# Designing a minibinder for a plasmid pRiA4b ORF-3 family protein

The target was a plasmid pRiA4b ORF-3 family protein from Morganellaceae.

Target sequence: MPIYTVKAAIRDVSPMIWRRFRMKSDMSLGAFHFLLQFVFGWDNDHLHIFHIYGKDYDIYYEGRLSFYNDPWAVSLASFHFENRDKFTYEYDFYRHWLLDICIEAIESDSNKSTPLCLSGQG

Starting binder: MNEKVILEAYKALKEVAKEYGGASEDTARRFLEYLKKEGVEVIEIEFEGGTKFYFYVTSNSITAIIVKR

Modelled complex:
Amino acid sequence: MPIYTVKAAIRDVSPMIWRRFRMKSDMSLGAFHFLLQFVFGWDNDHLHIFHIYGKDYDIYYEGRLSFYNDPWAVSLASFHFENRDKFTYEYDFYRHWLLDICIEAIESDSNKSTPLCLSGQG
Amino acid sequence: MNEKVILEAYKALKEVAKEYGGASEDTARRFLEYLKKEGVEVIEIEFEGGTKFYFYVTSNSITAIIVKR
């Protein structure tokens, strides 16, 4: 699976608040949601929506009808992103945190010789 | 489930990224559990200002390495 470099930035905030991730692209959209919650310090206590290529995805639990696609059923790789492709993530229906997410780089994952370079040079 | 390891990873993140508001222990637990469940071996996270976290995930442990600029 390719390795993605992904940047998520909060829209309309100055100075910019952003996080950048480098990980294998087979991460599910559901797991990616929790990554975003973790790095931005959110508590996963509000609704969220990914909007990707004209479709919406959310993690949906008891007590609400889902009209959106299941993020645990797709991986980031399944969208076949290209460099500089973008999508959005919205969280918290009363504050409307909106992240602009960009695929900044795509690298081949070739037999662990890819430098997720943990070279054990102590 | 290794709850002690999850708490140590969470504390390390909080120590470095104080201004990000501090995700709850439950959010941190879910994030780390899903990384493990999906077989993620490593993820690199960079914050504005240049601080980076590396989370290394195995079946029995999660290790966080913090690199400051």

Nothing here was measured: every structure and every effect on binding is a prediction.

## Glutamate 38 to tyrosine

Our model estimated that swapping the binder's glutamate 38 to tyrosine greatly diminished binding relative to the starting design, our first reference. From the binder's second helix, Glu38 had hydrogen-bonded to both the backbone and side chain of target Ser28. The candidate could not be placed confidently on the target, perhaps because a bulky ring cannot reproduce that carboxylate's bonding.

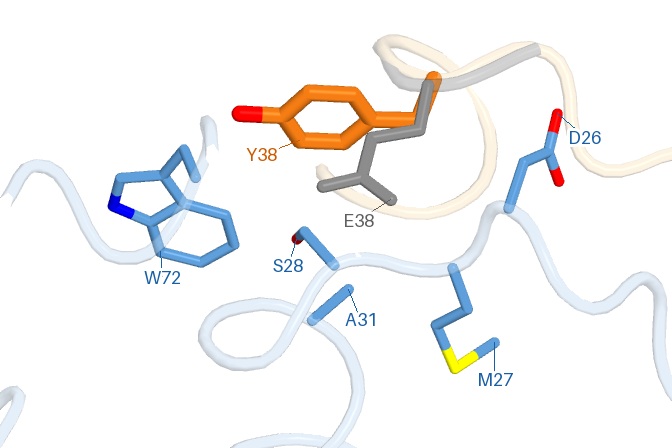
Glutamate 38 to tyrosine near target Ser28 and Trp72, with the old side chain gray, the new one orange and target residues blue. Here and below, any dashes link polar atoms that lie close in one sampled model; a bond that most other predictions lack is treated as absent in the text.

## Glutamate 38 to arginine

With glutamate 38 changed to arginine, predicted affinity seemed lower than the reference's. Again, no reliable binding arrangement emerged. Arginine donates hydrogen bonds where glutamate accepts them, which probably made it a poor partner for target Ser28. Glu38 stayed.

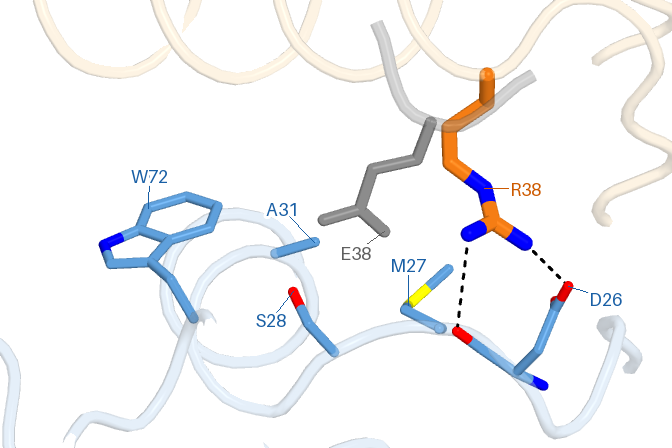
Glutamate 38 to arginine near target Met27, Ser28 and Ala31.

## Isoleucine 43 to tyrosine

The computed binding call for isoleucine 43 to tyrosine was a large loss. Ile43, on the binder's first strand, had rested against target Met23 and Leu35. The candidate's placement was uncertain, but tyrosine may have been too large and polar for that greasy spot.

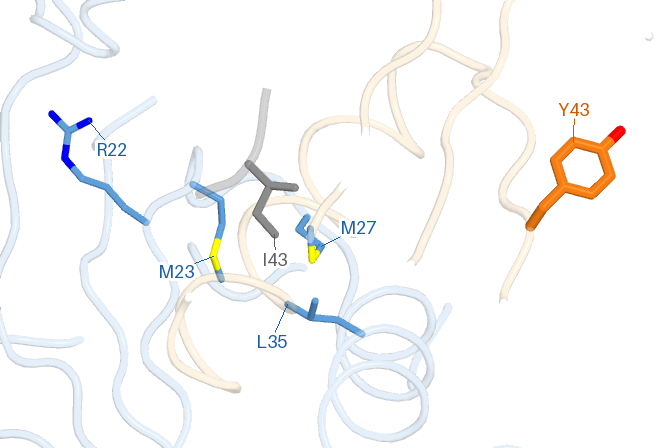
Isoleucine 43 to tyrosine, laid onto the earlier pose, with target Met23 and Leu35.

## Glutamate 44 to aspartate

When glutamate 44 to aspartate was assessed, the candidate was predicted to bind far less strongly than the reference. On the first strand, Glu44 had paired backbone to backbone with target Arg22 and packed against it. No dependable complex formed in the model. Aspartate keeps the charge, but its shorter reach and poorer fit to strands may have undermined the pairing.

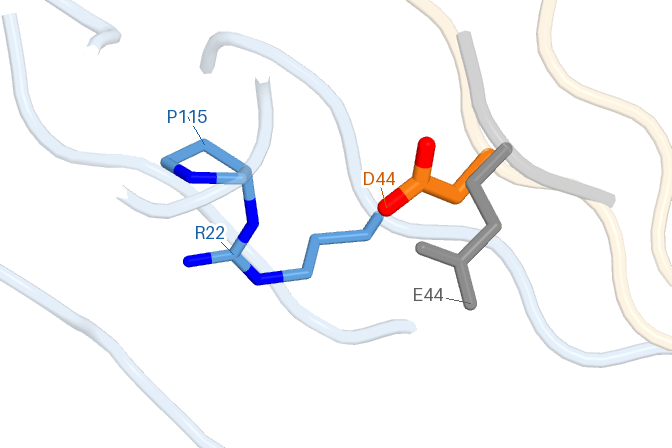
Glutamate 44 to aspartate near target Arg22 and Pro115.

## Isoleucine 43 to leucine and glutamate 48 to aspartate

The candidate combining isoleucine 43 to leucine with glutamate 48 to aspartate might well bind more tightly than the reference, according to the model. Leu43 still touched target Met23, though not Leu35. In the loop after the first strand, Asp48 kept glutamate's contacts with target Trp18 and its salt bridge to Arg19, and added a backbone-to-backbone hydrogen bond with Trp18.

That bond may have secured the end of the strand, but neither swap was tested alone, so neither could take the credit. Both were carried into the new reference.

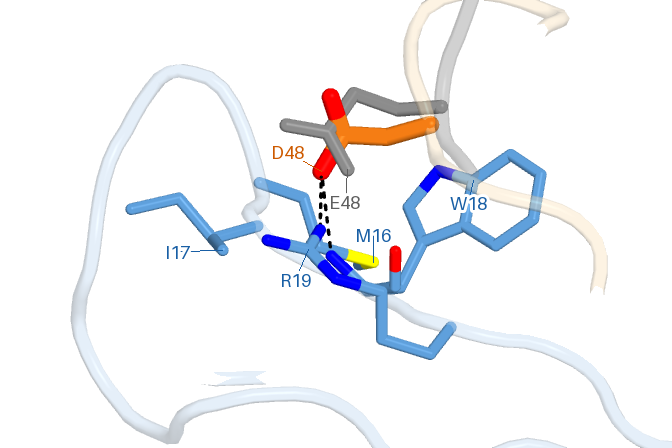
Glutamate 48 to aspartate beside target Trp18 and Arg19.

## Glutamate 38 to aspartate

What glutamate 38 to aspartate produced was essentially unaltered predicted binding. Asp38 made the same hydrogen bonds to target Ser28 and still packed against it, suggesting that the carboxylate mattered more than its reach. With nothing gained, the reference kept Glu38.

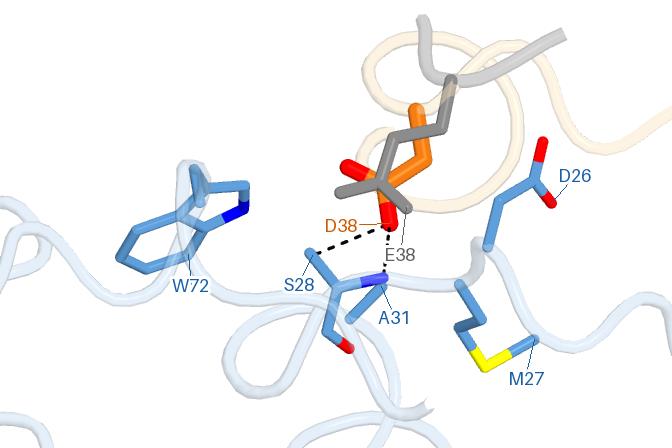
Glutamate 38 to aspartate near target Met27 and Ser28.

## Isoleucine 45 to leucine

Our model estimated that isoleucine 45 to leucine sharply reduced binding. In the starting design, this first-strand residue had nestled against target Phe21, Leu35 and Val39. The leucine candidate had no trustworthy pose. The two side chains are the same size, so shape was the likely issue: isoleucine branches nearer the backbone, which suits strands and fills space differently.

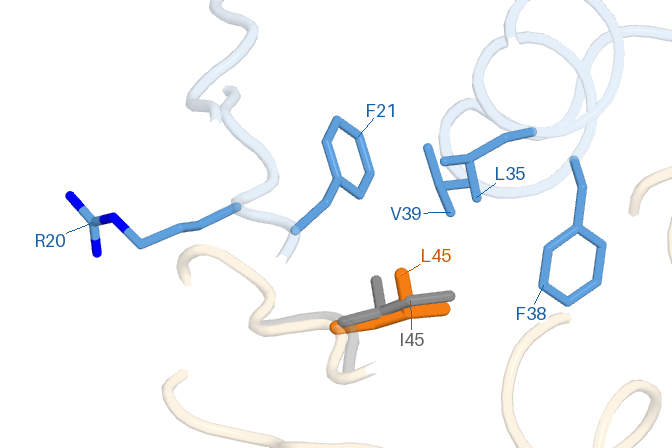
Isoleucine 45 to leucine among target Phe21, Leu35 and Val39.

## Glutamate 38 to phenylalanine

Modelled affinity appeared lower than the reference's after swapping glutamate 38 to phenylalanine. The new ring leaned on target Trp72, but the hydrogen bonds to Ser28 vanished, and binder Phe31 lost touch with target Phe34. Aromatic packing apparently could not replace the polar anchor. Of the replacements here, only the acidic one had held its ground.

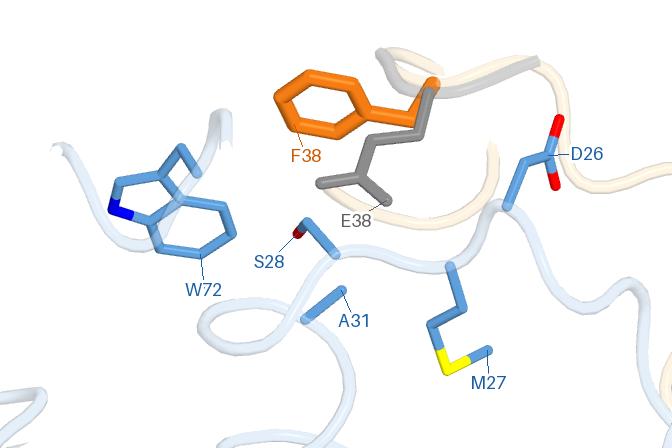
Glutamate 38 to phenylalanine near target Ser28 and Trp72.

## Glycine 21 to serine

The predicted call for glycine 21 to serine was a gain in binding. Gly21, in the binder's first helix, had made no lasting contact with the target. Serine hydrogen-bonded to the backbone of target Phe38 and packed against Val39, plausibly because it was small enough to fit yet offered a hydroxyl.

Other contacts shifted too. Binder Thr27 gained a hydrogen bond to the backbone of target Trp42, while binder Ala23, Ser24 and Leu43 let go of target Gly41, Asp43 and Met23, respectively. This candidate became the reference.

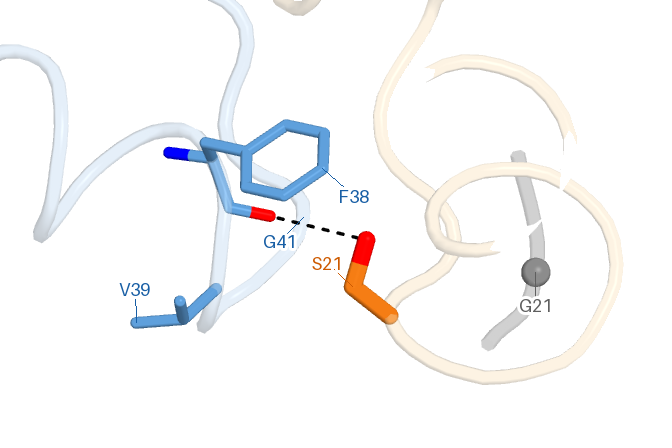
Glycine 21 to serine near target Phe38, Val39 and Gly41, with the old binder laid onto the new pose.

## Glutamate 46 to arginine and tyrosine 54 to arginine

Assessed together, glutamate 46 to arginine and tyrosine 54 to arginine gave a candidate expected to bind much less strongly than the reference. On the first strand, Arg46 retained its contact with target Trp18 and its backbone pairing with Arg20, but the salt bridge to Arg20 was gone. On the second strand, Arg54 gave up tyrosine's contact with target Leu118.

Binder Glu44 also lost a salt bridge to target Arg22, although binder Leu43 regained target Met23. Positive charge facing an arginine-rich strand was a plausible problem, but the swaps' effects could not be separated.

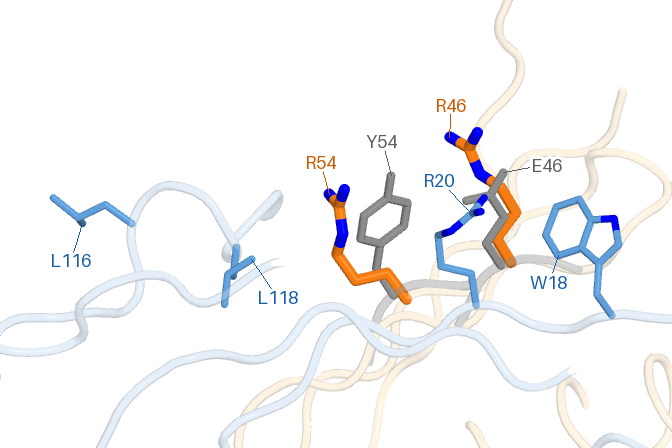
Glutamate 46 to arginine and tyrosine 54 to arginine, with target Trp18, Arg20 and Leu118.

## Glutamate 41 to proline

Taken alone, glutamate 41 to proline might well loosen binding, the model suggested. Glu41, in the loop before the first strand, had lacked a steady partner. Pro41 formed a backbone hydrogen bond with target Lys24 and touched Met27.

Next door, binder Val42 picked up target Leu35, while binder Leu43 traded it for target Ile3 and a backbone bond with Arg22. These contacts did not explain the loss, and the swap was dropped.

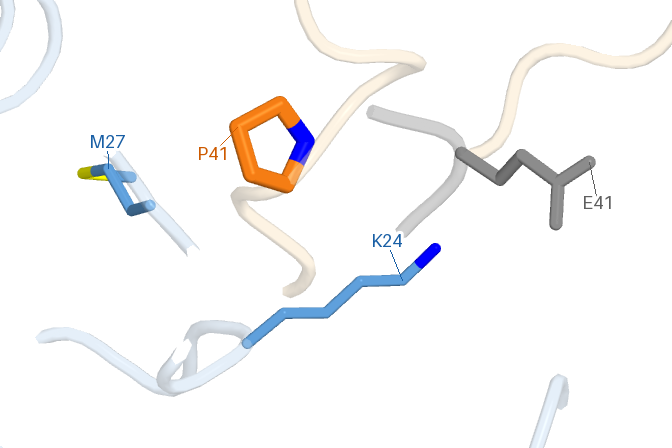
Glutamate 41 to proline near target Lys24 and Met27, with the old binder laid onto the new pose.

## Isoleucine 45 to leucine and phenylalanine 47 to aspartate

Pairing isoleucine 45 to leucine with phenylalanine 47 to aspartate produced far weaker predicted binding. In the reference, Ile45 had packed against target Phe21 and Val39, and its strand neighbor Phe47 against Arg19 and Val39. The model found no convincing placement. Leu45 had already fared badly alone, so any further cost from the aspartate remained unknown.

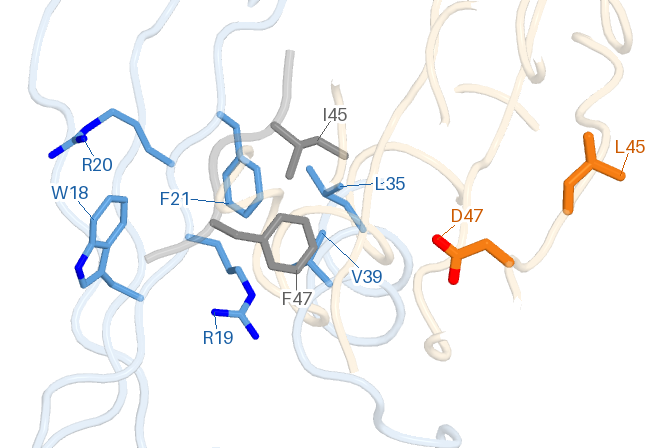
Isoleucine 45 to leucine and phenylalanine 47 to aspartate, laid onto the earlier pose, with target Arg19, Phe21 and Val39.

## Leucine 35 to arginine and glutamate 46 to isoleucine

Our model estimated that leucine 35 to arginine plus glutamate 46 to isoleucine greatly weakened binding, and it could not settle on a complex. The binder's Leu35, in the second helix, had made no consistent target contact, though it may have supported the fold. Isoleucine at 46 could not supply the salt bridge to target Arg20. Either swap, or both, could have been responsible.

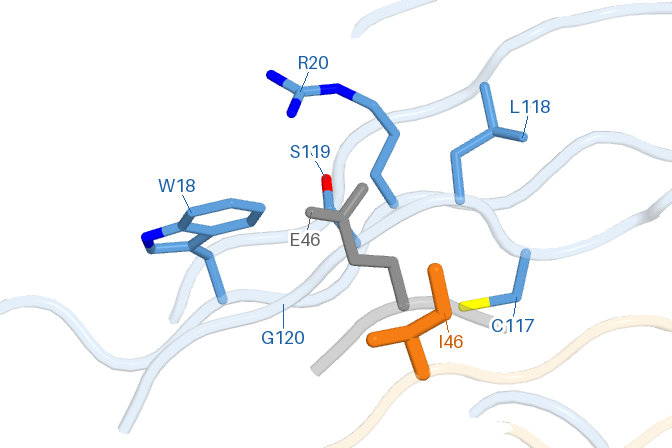
Glutamate 46 to isoleucine near target Trp18, Arg20 and Leu118.

## Phenylalanine 31 to tryptophan and aspartate 48 to phenylalanine

With phenylalanine 31 to tryptophan and aspartate 48 to phenylalanine, predicted affinity seemed far below the reference's. From the second helix, Phe31 had sat against target Phe34, Leu35 and Phe38, while Asp48 had bonded to target Trp18 and Arg19. The pose became unreliable. Tryptophan may have crowded the hydrophobic patch, and phenylalanine could not form a salt bridge, but neither effect was isolated.

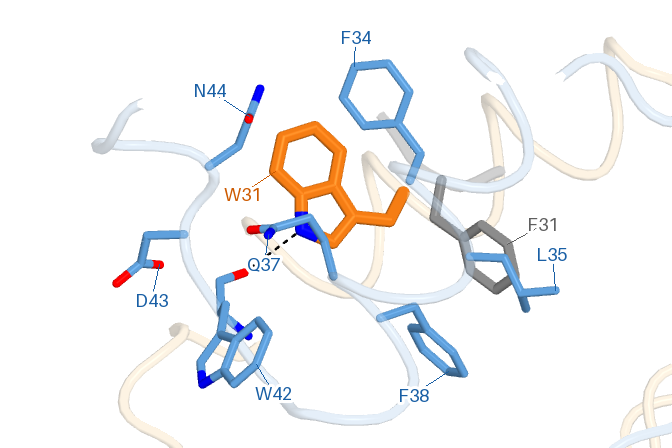
Phenylalanine 31 to tryptophan near target Phe34, Leu35 and Phe38.

## Lysine 37 to arginine

The computed call for lysine 37 to arginine was no real change in binding. Neither side chain engaged the target steadily from this spot on the second helix, and the charge was conserved. The reference kept Lys37.

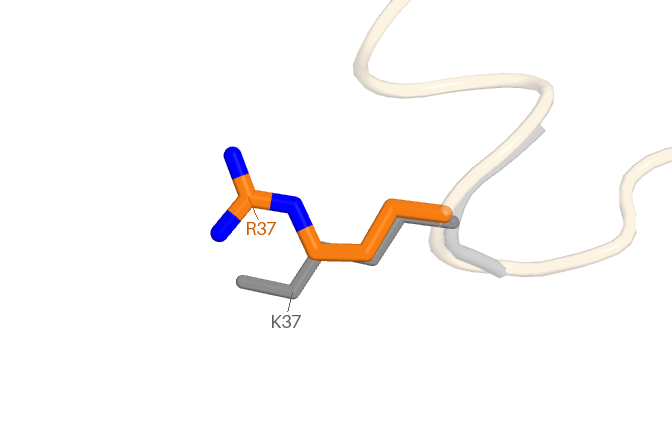
Lysine 37 to arginine, with no target residue near enough to draw.

## Tyrosine 34 to tryptophan and glutamate 46 to lysine

On assessment, the candidate with tyrosine 34 to tryptophan and glutamate 46 to lysine was predicted to bind far less strongly than the reference. Tyr34, on the second helix, had lain against target Ala31, Phe34 and Trp72, and Glu46 had offset the charge of target Arg20. No clear pose emerged. A larger ring, a reversed charge or both might have been to blame.

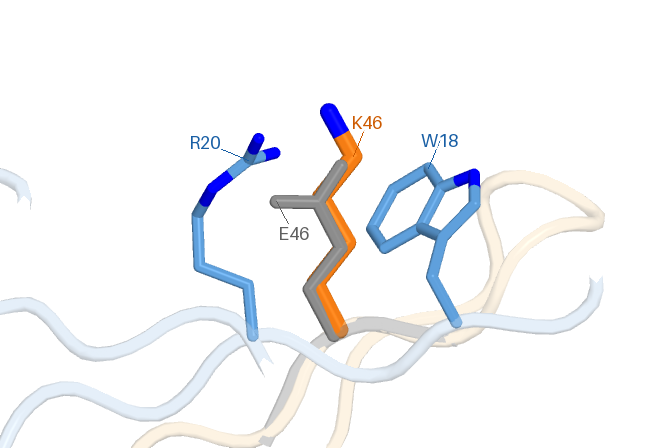
Glutamate 46 to lysine beside target Trp18 and Arg20.

## Glutamate 46 to leucine

By itself, glutamate 46 to leucine might well bind less tightly than the reference, by the model's estimate. Leu46 preserved the contact with target Trp18 and the backbone pairing with Arg20, but lost the salt bridge. A new bridge from binder Glu41 to target Lys24 apparently did not compensate. This single swap suggested that the acid itself mattered, consistent with every paired swap at 46.

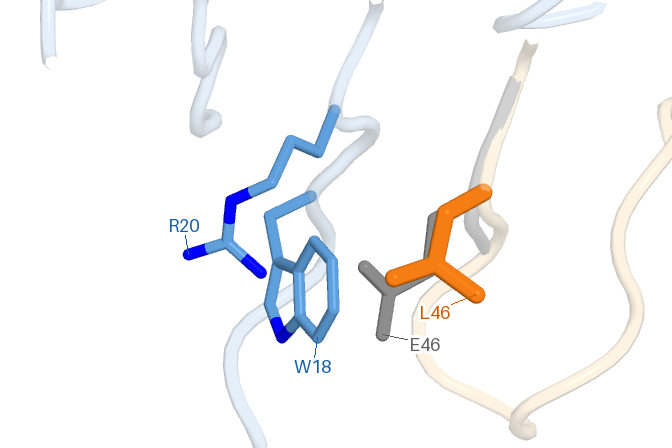
Glutamate 46 to leucine beside target Trp18 and Arg20.

## Valine 42 to phenylalanine

What valine 42 to phenylalanine produced in the model was tighter binding. At the start of the first strand, Val42 had only grazed target Met23. Phe42 reached target Ile3, Arg22, Met23 and Lys24, probably covering nonpolar surface that valine had left open, including the hydrocarbon stems of the charged residues. The swap was kept.

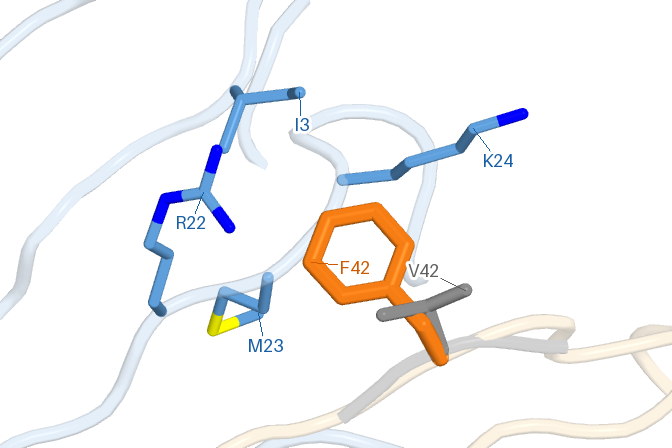
Valine 42 to phenylalanine among target Ile3, Arg22, Met23 and Lys24.

## The final design and what the target wants

The best design carried glycine 21 to serine, valine 42 to phenylalanine, isoleucine 43 to leucine and glutamate 48 to aspartate. It was predicted to bind far better than the start, with a confidently modelled interface.

Final binder: MNEKVILEAYKALKEVAKEYSGASEDTARRFLEYLKKEGVEFLEIEFDGGTKFYFYVTSNSITAIIVKR

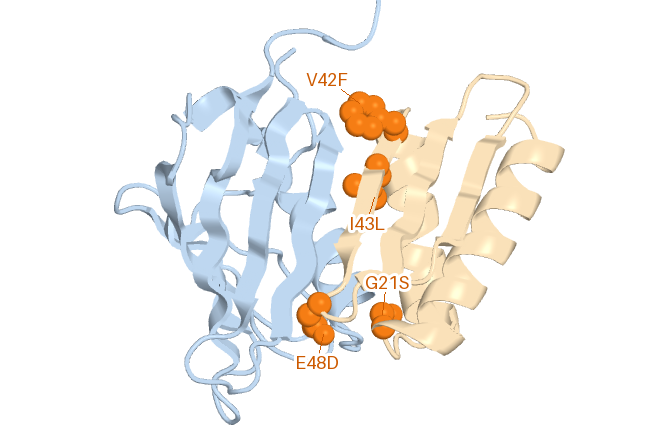
The final complex, with the target pale blue, the binder pale orange and the changed side chains as orange spheres.

The predictions favored a binder strand paired with the target's Trp18 to Arg22 stretch, with binder Glu44, Glu46 and Asp48 meeting target Arg22, Arg20 and Arg19. The same strand offered hydrophobic side chains: an aromatic at 42, leucine or isoleucine at 43, and isoleucine at 45.

The binder's helices covered a hydrophobic patch, with Leu13, Val16, Thr27, Ala28 and Phe31 around target Phe38, and Tyr34 against target Phe34 and Trp72. At its edges, the model favored a small hydroxyl at binder position 21 and an acid at 38 to hold target Ser28.

The predictions argued against removing the acid at binder positions 38 or 46, shortening Glu44, or placing proline at 41, tyrosine at 43 or leucine at 45. Tryptophan at 31 or 34 was suspect, though tested only alongside other swaps.